# Side-chain replacements in a minibinder against PhoU

The target was the phosphate-specific transport system accessory protein PhoU, from the Terrabacteria group.

Target sequence: MTYRIRFDQELEELKISLIKMGDLVTKHIHRSLETFLKMNAQQAEEMIKKDKEVNDMEHAIEKECMRIILREQPVAKDLRLITSILKMITDLERIGDHAVDISKLTIFMEKTQEPFEVIEIHSMVKTSEEMIKQALESFVNQDLVIAEEVIKKDDLVDQDFYAIRQLVAKAIRESHIDADYAIYLMMVAKYLERIGDHAVNLAEWVIFSITGKHISD

Starting minibinder sequence: FDDDDNDPDLRLTEDQKREVNLTFKALKISEEKKKEYIKIIREEARKQGLNGQGFFTGLIYFLAAYMRSPGKPEEILEKTIEFLRKMGEKLRAQ

Structure prediction before any mutation:
Amino acid sequence: MTYRIRFDQELEELKISLIKMGDLVTKHIHRSLETFLKMNAQQAEEMIKKDKEVNDMEHAIEKECMRIILREQPVAKDLRLITSILKMITDLERIGDHAVDISKLTIFMEKTQEPFEVIEIHSMVKTSEEMIKQALESFVNQDLVIAEEVIKKDDLVDQDFYAIRQLVAKAIRESHIDADYAIYLMMVAKYLERIGDHAVNLAEWVIFSITGKHISD
Amino acid sequence: FDDDDNDPDLRLTEDQKREVNLTFKALKISEEKKKEYIKIIREEARKQGLNGQGFFTGLIYFLAAYMRSPGKPEEILEKTIEFLRKMGEKLRAQ
Repeated sequence: MTYRIRFDQELEELKISLIKMGDLVTKHIHRSLETFLKMNAQQAEEMIKKDKEVNDMEHAIEKECMRIILREQPVAKDLRLITSILKMITDLERIGDHAVDISKLTIFMEKTQEPFEVIEIHSMVKTSEEMIKQALESFVNQDLVIAEEVIKKDDLVDQDFYAIRQLVAKAIRESHIDADYAIYLMMVAKYLERIGDHAVNLAEWVIFSITGKHISD
Repeated sequence: FDDDDNDPDLRLTEDQKREVNLTFKALKISEEKKKEYIKIIREEARKQGLNGQGFFTGLIYFLAAYMRSPGKPEEILEKTIEFLRKMGEKLRAQ
């Protein structure tokens, strides 16, 4: 089997694994937010344990990347494809860590009030999921336009974060929300904002794989 | 790459040099640290009797490990040196 055929097959398997990892972390984000809003500490403990699956996927992908680098000795674009995956799984793992962080907040939170309705927190999760999936699709298709669109989409996540901050600050001033719950809600919103930042990082590594240039400082 | 790149036994191709330089730049590693890491890896590759491809593989091993744990460059260098020694041992066993 020639190098080109073998490398392309190995890369295709890595792309499938990368997509699976992305699907898993987005599922964990959704479940962790749901768990927080329902104040379900038992489900939160289960979600923290499930993060092992994300870490196992990360390690498996990293091991295969290193095997390809050492045995196939790729150069030029082929090398950038493999090294970009190494950075992308780092960002995916950090996304998984933030889902765990949300679940940890749920465990420490006392049930002191009914959930405060903030539509923007659901919008943040939806937008972040789209950004993650589009970033990975842009890698699979080597599509610079899609990668650049992901970076722009982070503005929506940032806008939702600031909207949540304004709504929570007003609710505190008007005594419509428990102050401890408000702090936990803002911490969740901050973790979701960081997830958006990691989705931007995914897209920037896709751009590096295509162009050899990395945008972020 | 500097004047230290004049070693004909460890010469890298232009494509290899370009990708190493692009990767160091993408990782925001200072030019000073880049030169230090390349020098250490070159010296061990030379000590082990490796060629340019072996030297390149050592550089990429370092950079890949750096991507995964950038806060521990001294530990990464030690692992890279051990990797190069194993490569040299395999070469001598042929």

All structures and binding changes described here were predicted by computation, and none was measured.

## Helix 3 at the target's acidic patch

Step 1. R68Q, placed in the starting design, was predicted to be unfavorable to binding. Binder R68 had formed salt bridges with target E58 and E62, hydrogen-bonded to T90 and lain against L86 and I89. The shorter, neutral glutamine reached only target E62, which probably explained the decline. Binder F56 also left target V75, and binder T57 lost its hydrogen bond to target Q73. The starting design was retained.

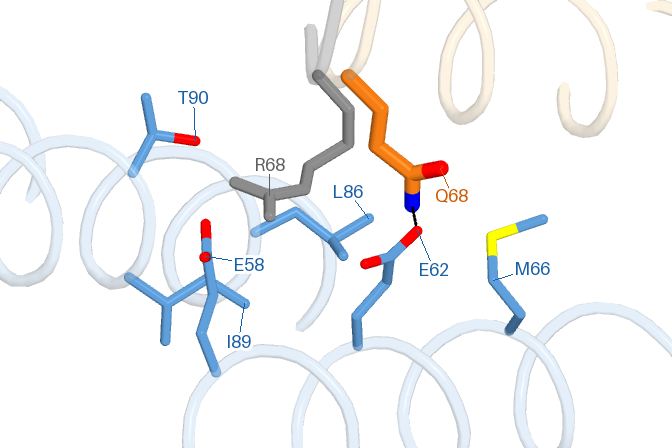
R68Q, with the old side chain in gray, the new one in orange, and target E58, E62, M66, L86, I89 and T90 in blue. Throughout, dashed lines are the polar contacts of just the one model drawn; the text follows the consensus of the predictions, so the two can differ.

## The target-facing sides of helices 1 and 3

Step 2. Where L22E was made, predicted affinity fell steeply. Binder L22, on helix 1, had rested against G212 in a target loop, whereas the variant could not be placed reliably on the target. A long, charged side chain may have been hard to accommodate beside this loop.

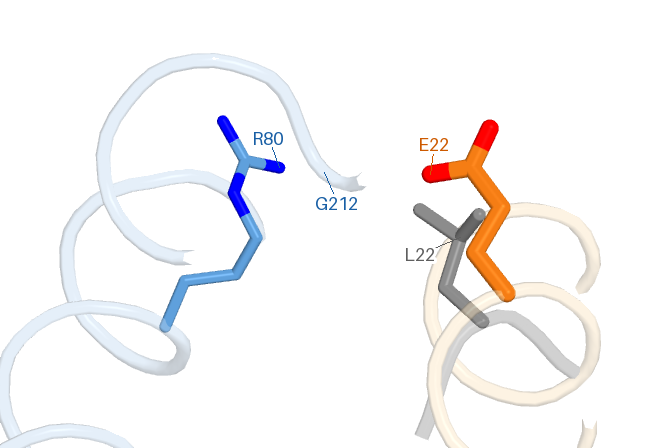
L22E beside target R80 and G212.

Step 3. When A26G was modeled, the complex was strongly destabilized. Binder A26 had sat against target W205 and F208, and no dependable binding mode emerged with glycine. Removing the methyl group probably cost this aromatic contact, and the flexibility of glycine may also have loosened helix 1.

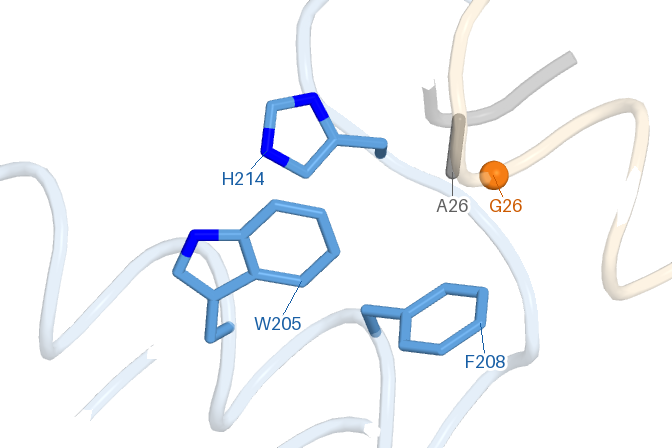
A26G with target W205, F208 and H214.

Step 4. The next replacement modeled was A64D, and it appeared to impair binding severely. Binder A64, on helix 3, had touched target M66, while the variant's position on the target was uncertain. Burying a carboxylate beside methionine would be expected to carry a large desolvation cost.

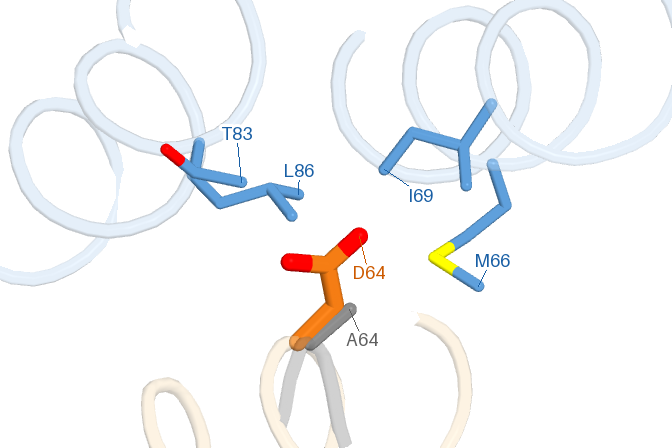
A64D laid onto the earlier design's pose, with target M66, I69, T83 and L86.

Step 5. The L22R variant was predicted to perform far worse than the best design so far, still the starting sequence. Arginine kept the contact with target G212 but approached the like-charged target R80, from which binder R18 moved away. Repulsion may have contributed, although the similar result with glutamate suggested that side-chain length mattered more than the sign of the charge.

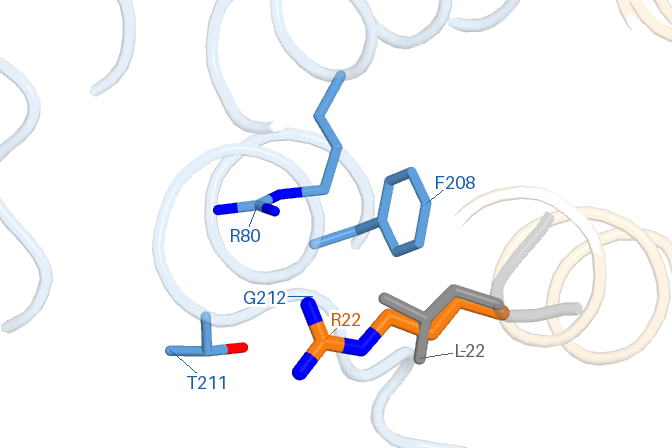
L22R near target R80, F208, T211 and G212.

Step 6. In the model, T23K seemed highly unfavorable to binding. Binder T23 had only grazed target F208, yet with lysine no convincing complex was obtained. So light a contact did not explain the loss; possibly there was no room for a long, cationic side chain.

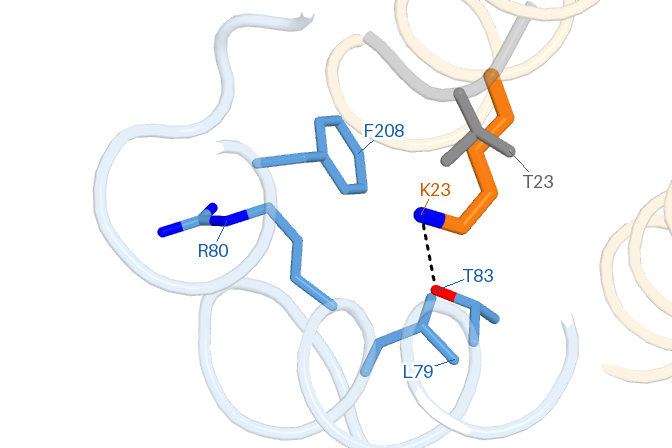
T23K with target L79, R80, T83 and F208.

## Positions 67 and 68 of helix 3

Step 7. With R68E, computed affinity dropped sharply, and the bound orientation was unresolved. The replacement put a negative charge where binder R68 had paired with target E58 and E62, presumably turning attraction into repulsion.

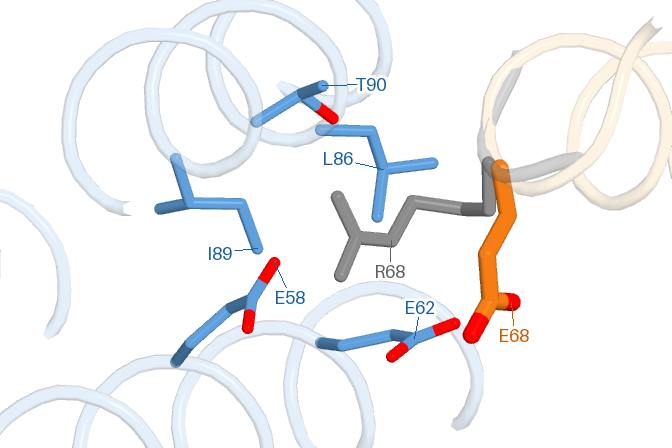
R68E laid onto the earlier design's pose, with target E58, E62, L86, I89 and T90.

Step 8. When R68F was modeled, the complex was greatly destabilized and had no reliable geometry. Phenylalanine could in principle cover target L86 and I89, but it could neither pair with E58 and E62 nor replace the hydrogen bond to T90. Taken together, the replacements at this position suggested that the site depended on arginine's charge and reach.

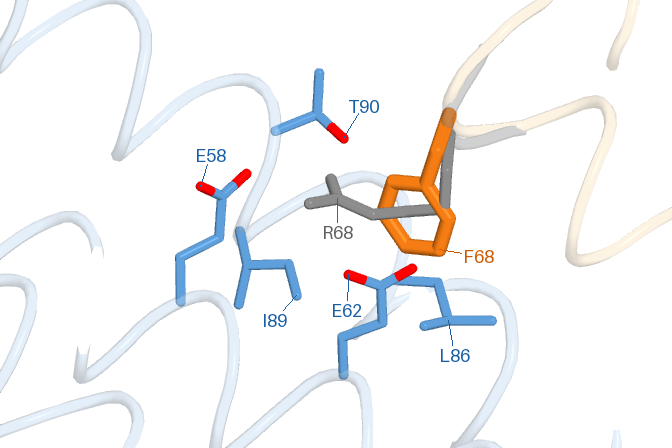
R68F superimposed on the earlier design's pose, with target E58, E62, L86, I89 and T90.

Step 9. M67W was modeled next and appeared to weaken binding greatly. Binder M67 had lain along target T83, L86 and K87, with a backbone hydrogen bond to K87. No trustworthy arrangement was found for the variant, perhaps because a rigid indole could not follow a surface that suited flexible methionine. None of the replacements up to this point was carried forward.

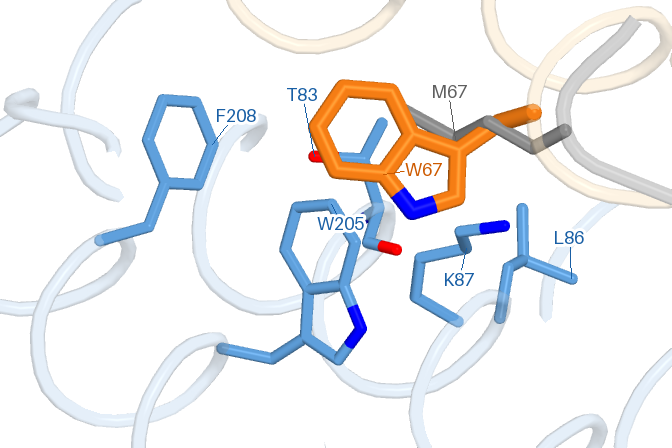
M67W with target T83, L86, K87, W205 and F208.

## Around the target loop at Q73 to V75

Step 10. The I60A variant was predicted to perform better than the best design so far. Binder I60 had pressed against target I69 and L79, which alanine scarcely reached. Elsewhere, binder Q16 gained contact with target A76, and binder E19 with target K77. Binder Q53 and T57 lost their hydrogen bonds to target Q73, and Q53 bonded instead to the backbone of target P74. The smaller side chain may have let the binder settle more favorably around this loop. I60A was carried forward.

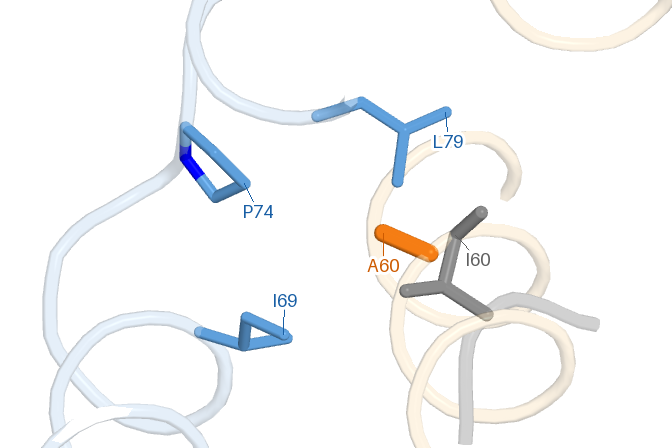
I60A beside target I69, P74 and L79.

Step 11. Q16W, placed in the I60A design, was computed to be unfavorable to binding. Tryptophan touched target A76, as glutamine had, but binder F56 lost its contacts with target V75 and A76. The added bulk thus found no new partner and apparently disturbed neighboring packing. Glutamine was retained.

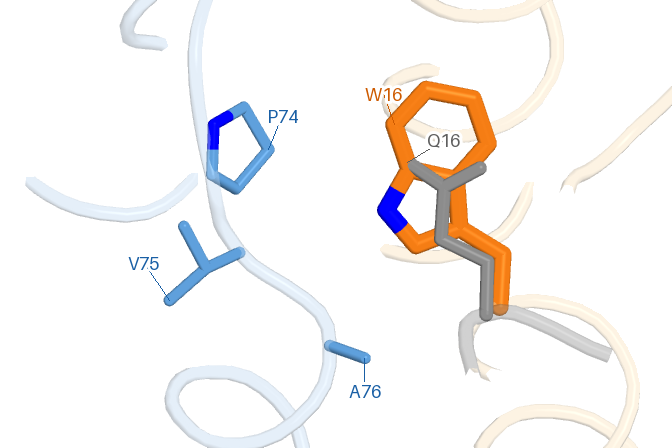
Q16W beside target P74, V75 and A76.

## Contacts with target G212, L70 and M66

Step 12. Where L22D was made in the I60A design, predicted affinity was roughly preserved. Aspartate stayed against target G212, although binder E19 lost contact with target K77. The contrast with L22E was consistent with a preference for shorter side chains, but I60A was now present and could also have contributed. L22D was not kept.

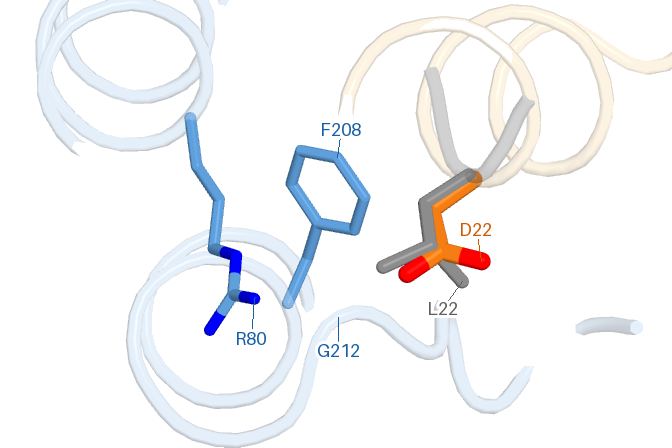
L22D near target R80, F208 and G212.

Step 13. When F83E was modeled in the I60A design, the complex was stabilized. On binder helix 4, glutamate maintained the contact that phenylalanine had made with target L70, and binder T57 now met L70 as well. Removing the ring may have allowed a closer fit, but no salt bridge appeared, and the contacts showed no role for the new charge. F83E was carried forward with I60A.

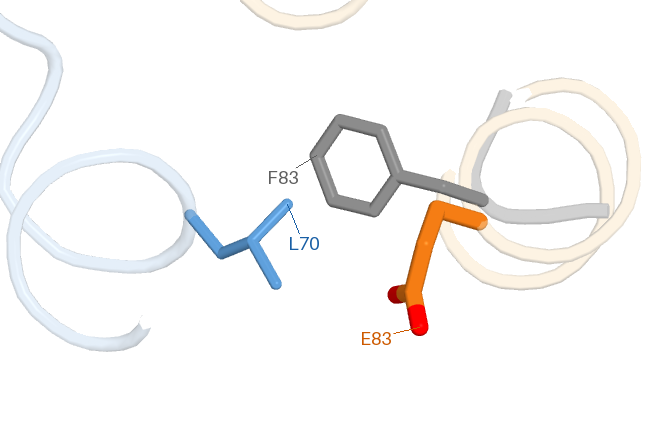
F83E beside target L70.

Step 14. A64Y was modeled in the I60A+F83E design and appeared to impair binding. Whereas alanine had touched only target M66, tyrosine also reached I69, L79, I82, T83 and L86 and hydrogen-bonded to the L79 backbone. Binder A60 and M67 gained contacts with target I69 and L86, respectively. However, binder M67 lost its backbone hydrogen bond to target K87, and binder R68 no longer packed against target E58. The ring may have pushed this part of helix 3 out of position, outweighing the broader contact. Alanine was retained.

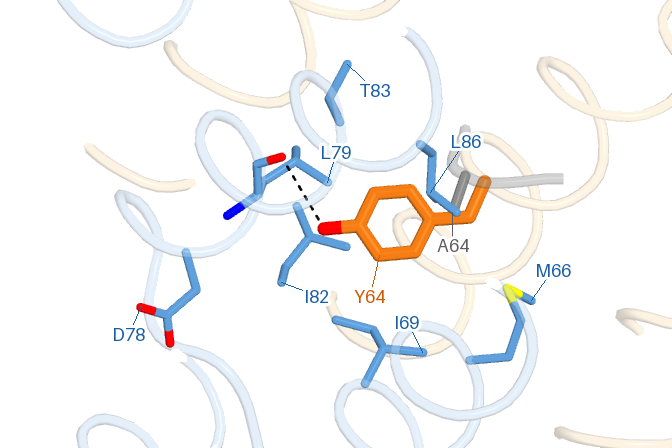
A64Y among target M66, I69, D78, L79, I82, T83 and L86.

Step 15. The L22N variant was predicted to perform about on par with the best design so far. Asparagine remained against target G212, while the backbone hydrogen bond between binder M67 and target K87 disappeared at little apparent cost. Loss of that bond alone was therefore unlikely to explain the A64Y result. Like aspartate, asparagine has about the reach of leucine, which may be why it was tolerated. L22N was not kept.

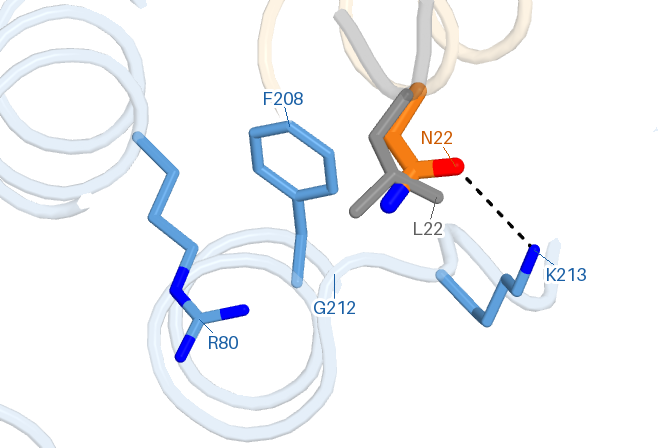
L22N near target R80, F208, G212 and K213.

## The interface as a whole

The best design overall was I60A+F83E, which had a confidently modeled interface and was predicted to bind far better than the starting design.

Final sequence: FDDDDNDPDLRLTEDQKREVNLTFKALKISEEKKKEYIKIIREEARKQGLNGQGFFTGLAYFLAAYMRSPGKPEEILEKTIEELRKMGEKLRAQ

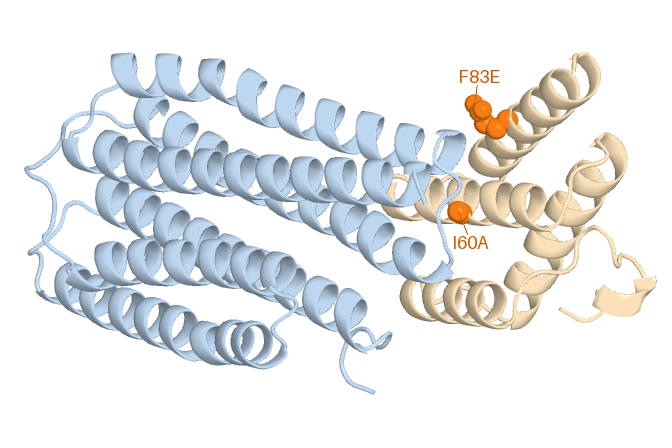
The final complex, with the target in pale blue, the binder in pale orange and the I60A+F83E side chains as orange spheres.

On binder helix 3, the predictions favored arginine at position 68 to engage target E58, E62 and T90, methionine over tryptophan at 67, and alanine at 60 and 64, facing a largely nonpolar surface. Binder Q53 and F56 held the target loop around P74, while binder T57 and Y61 met target L70, although these positions were not varied. On helix 4, glutamate was preferred to phenylalanine at position 83.

On helix 1, the predictions favored alanine at 26 against target W205 and F208, and threonine over lysine at 23. Binder E19, also unvaried, supplied a salt bridge to target R80. Position 22 accepted leucine or, at least with I60A present, a polar residue of similar length.

The predictions disfavored removing the positive charge at binder position 68, long charged side chains at 22 or 23, glycine at 26, aspartate at 64, and large aromatic rings at 16, 64 or 67. Overall, they favored a compact fit that preserved the R68 salt bridges over added bulk, even where that bulk touched more of the target.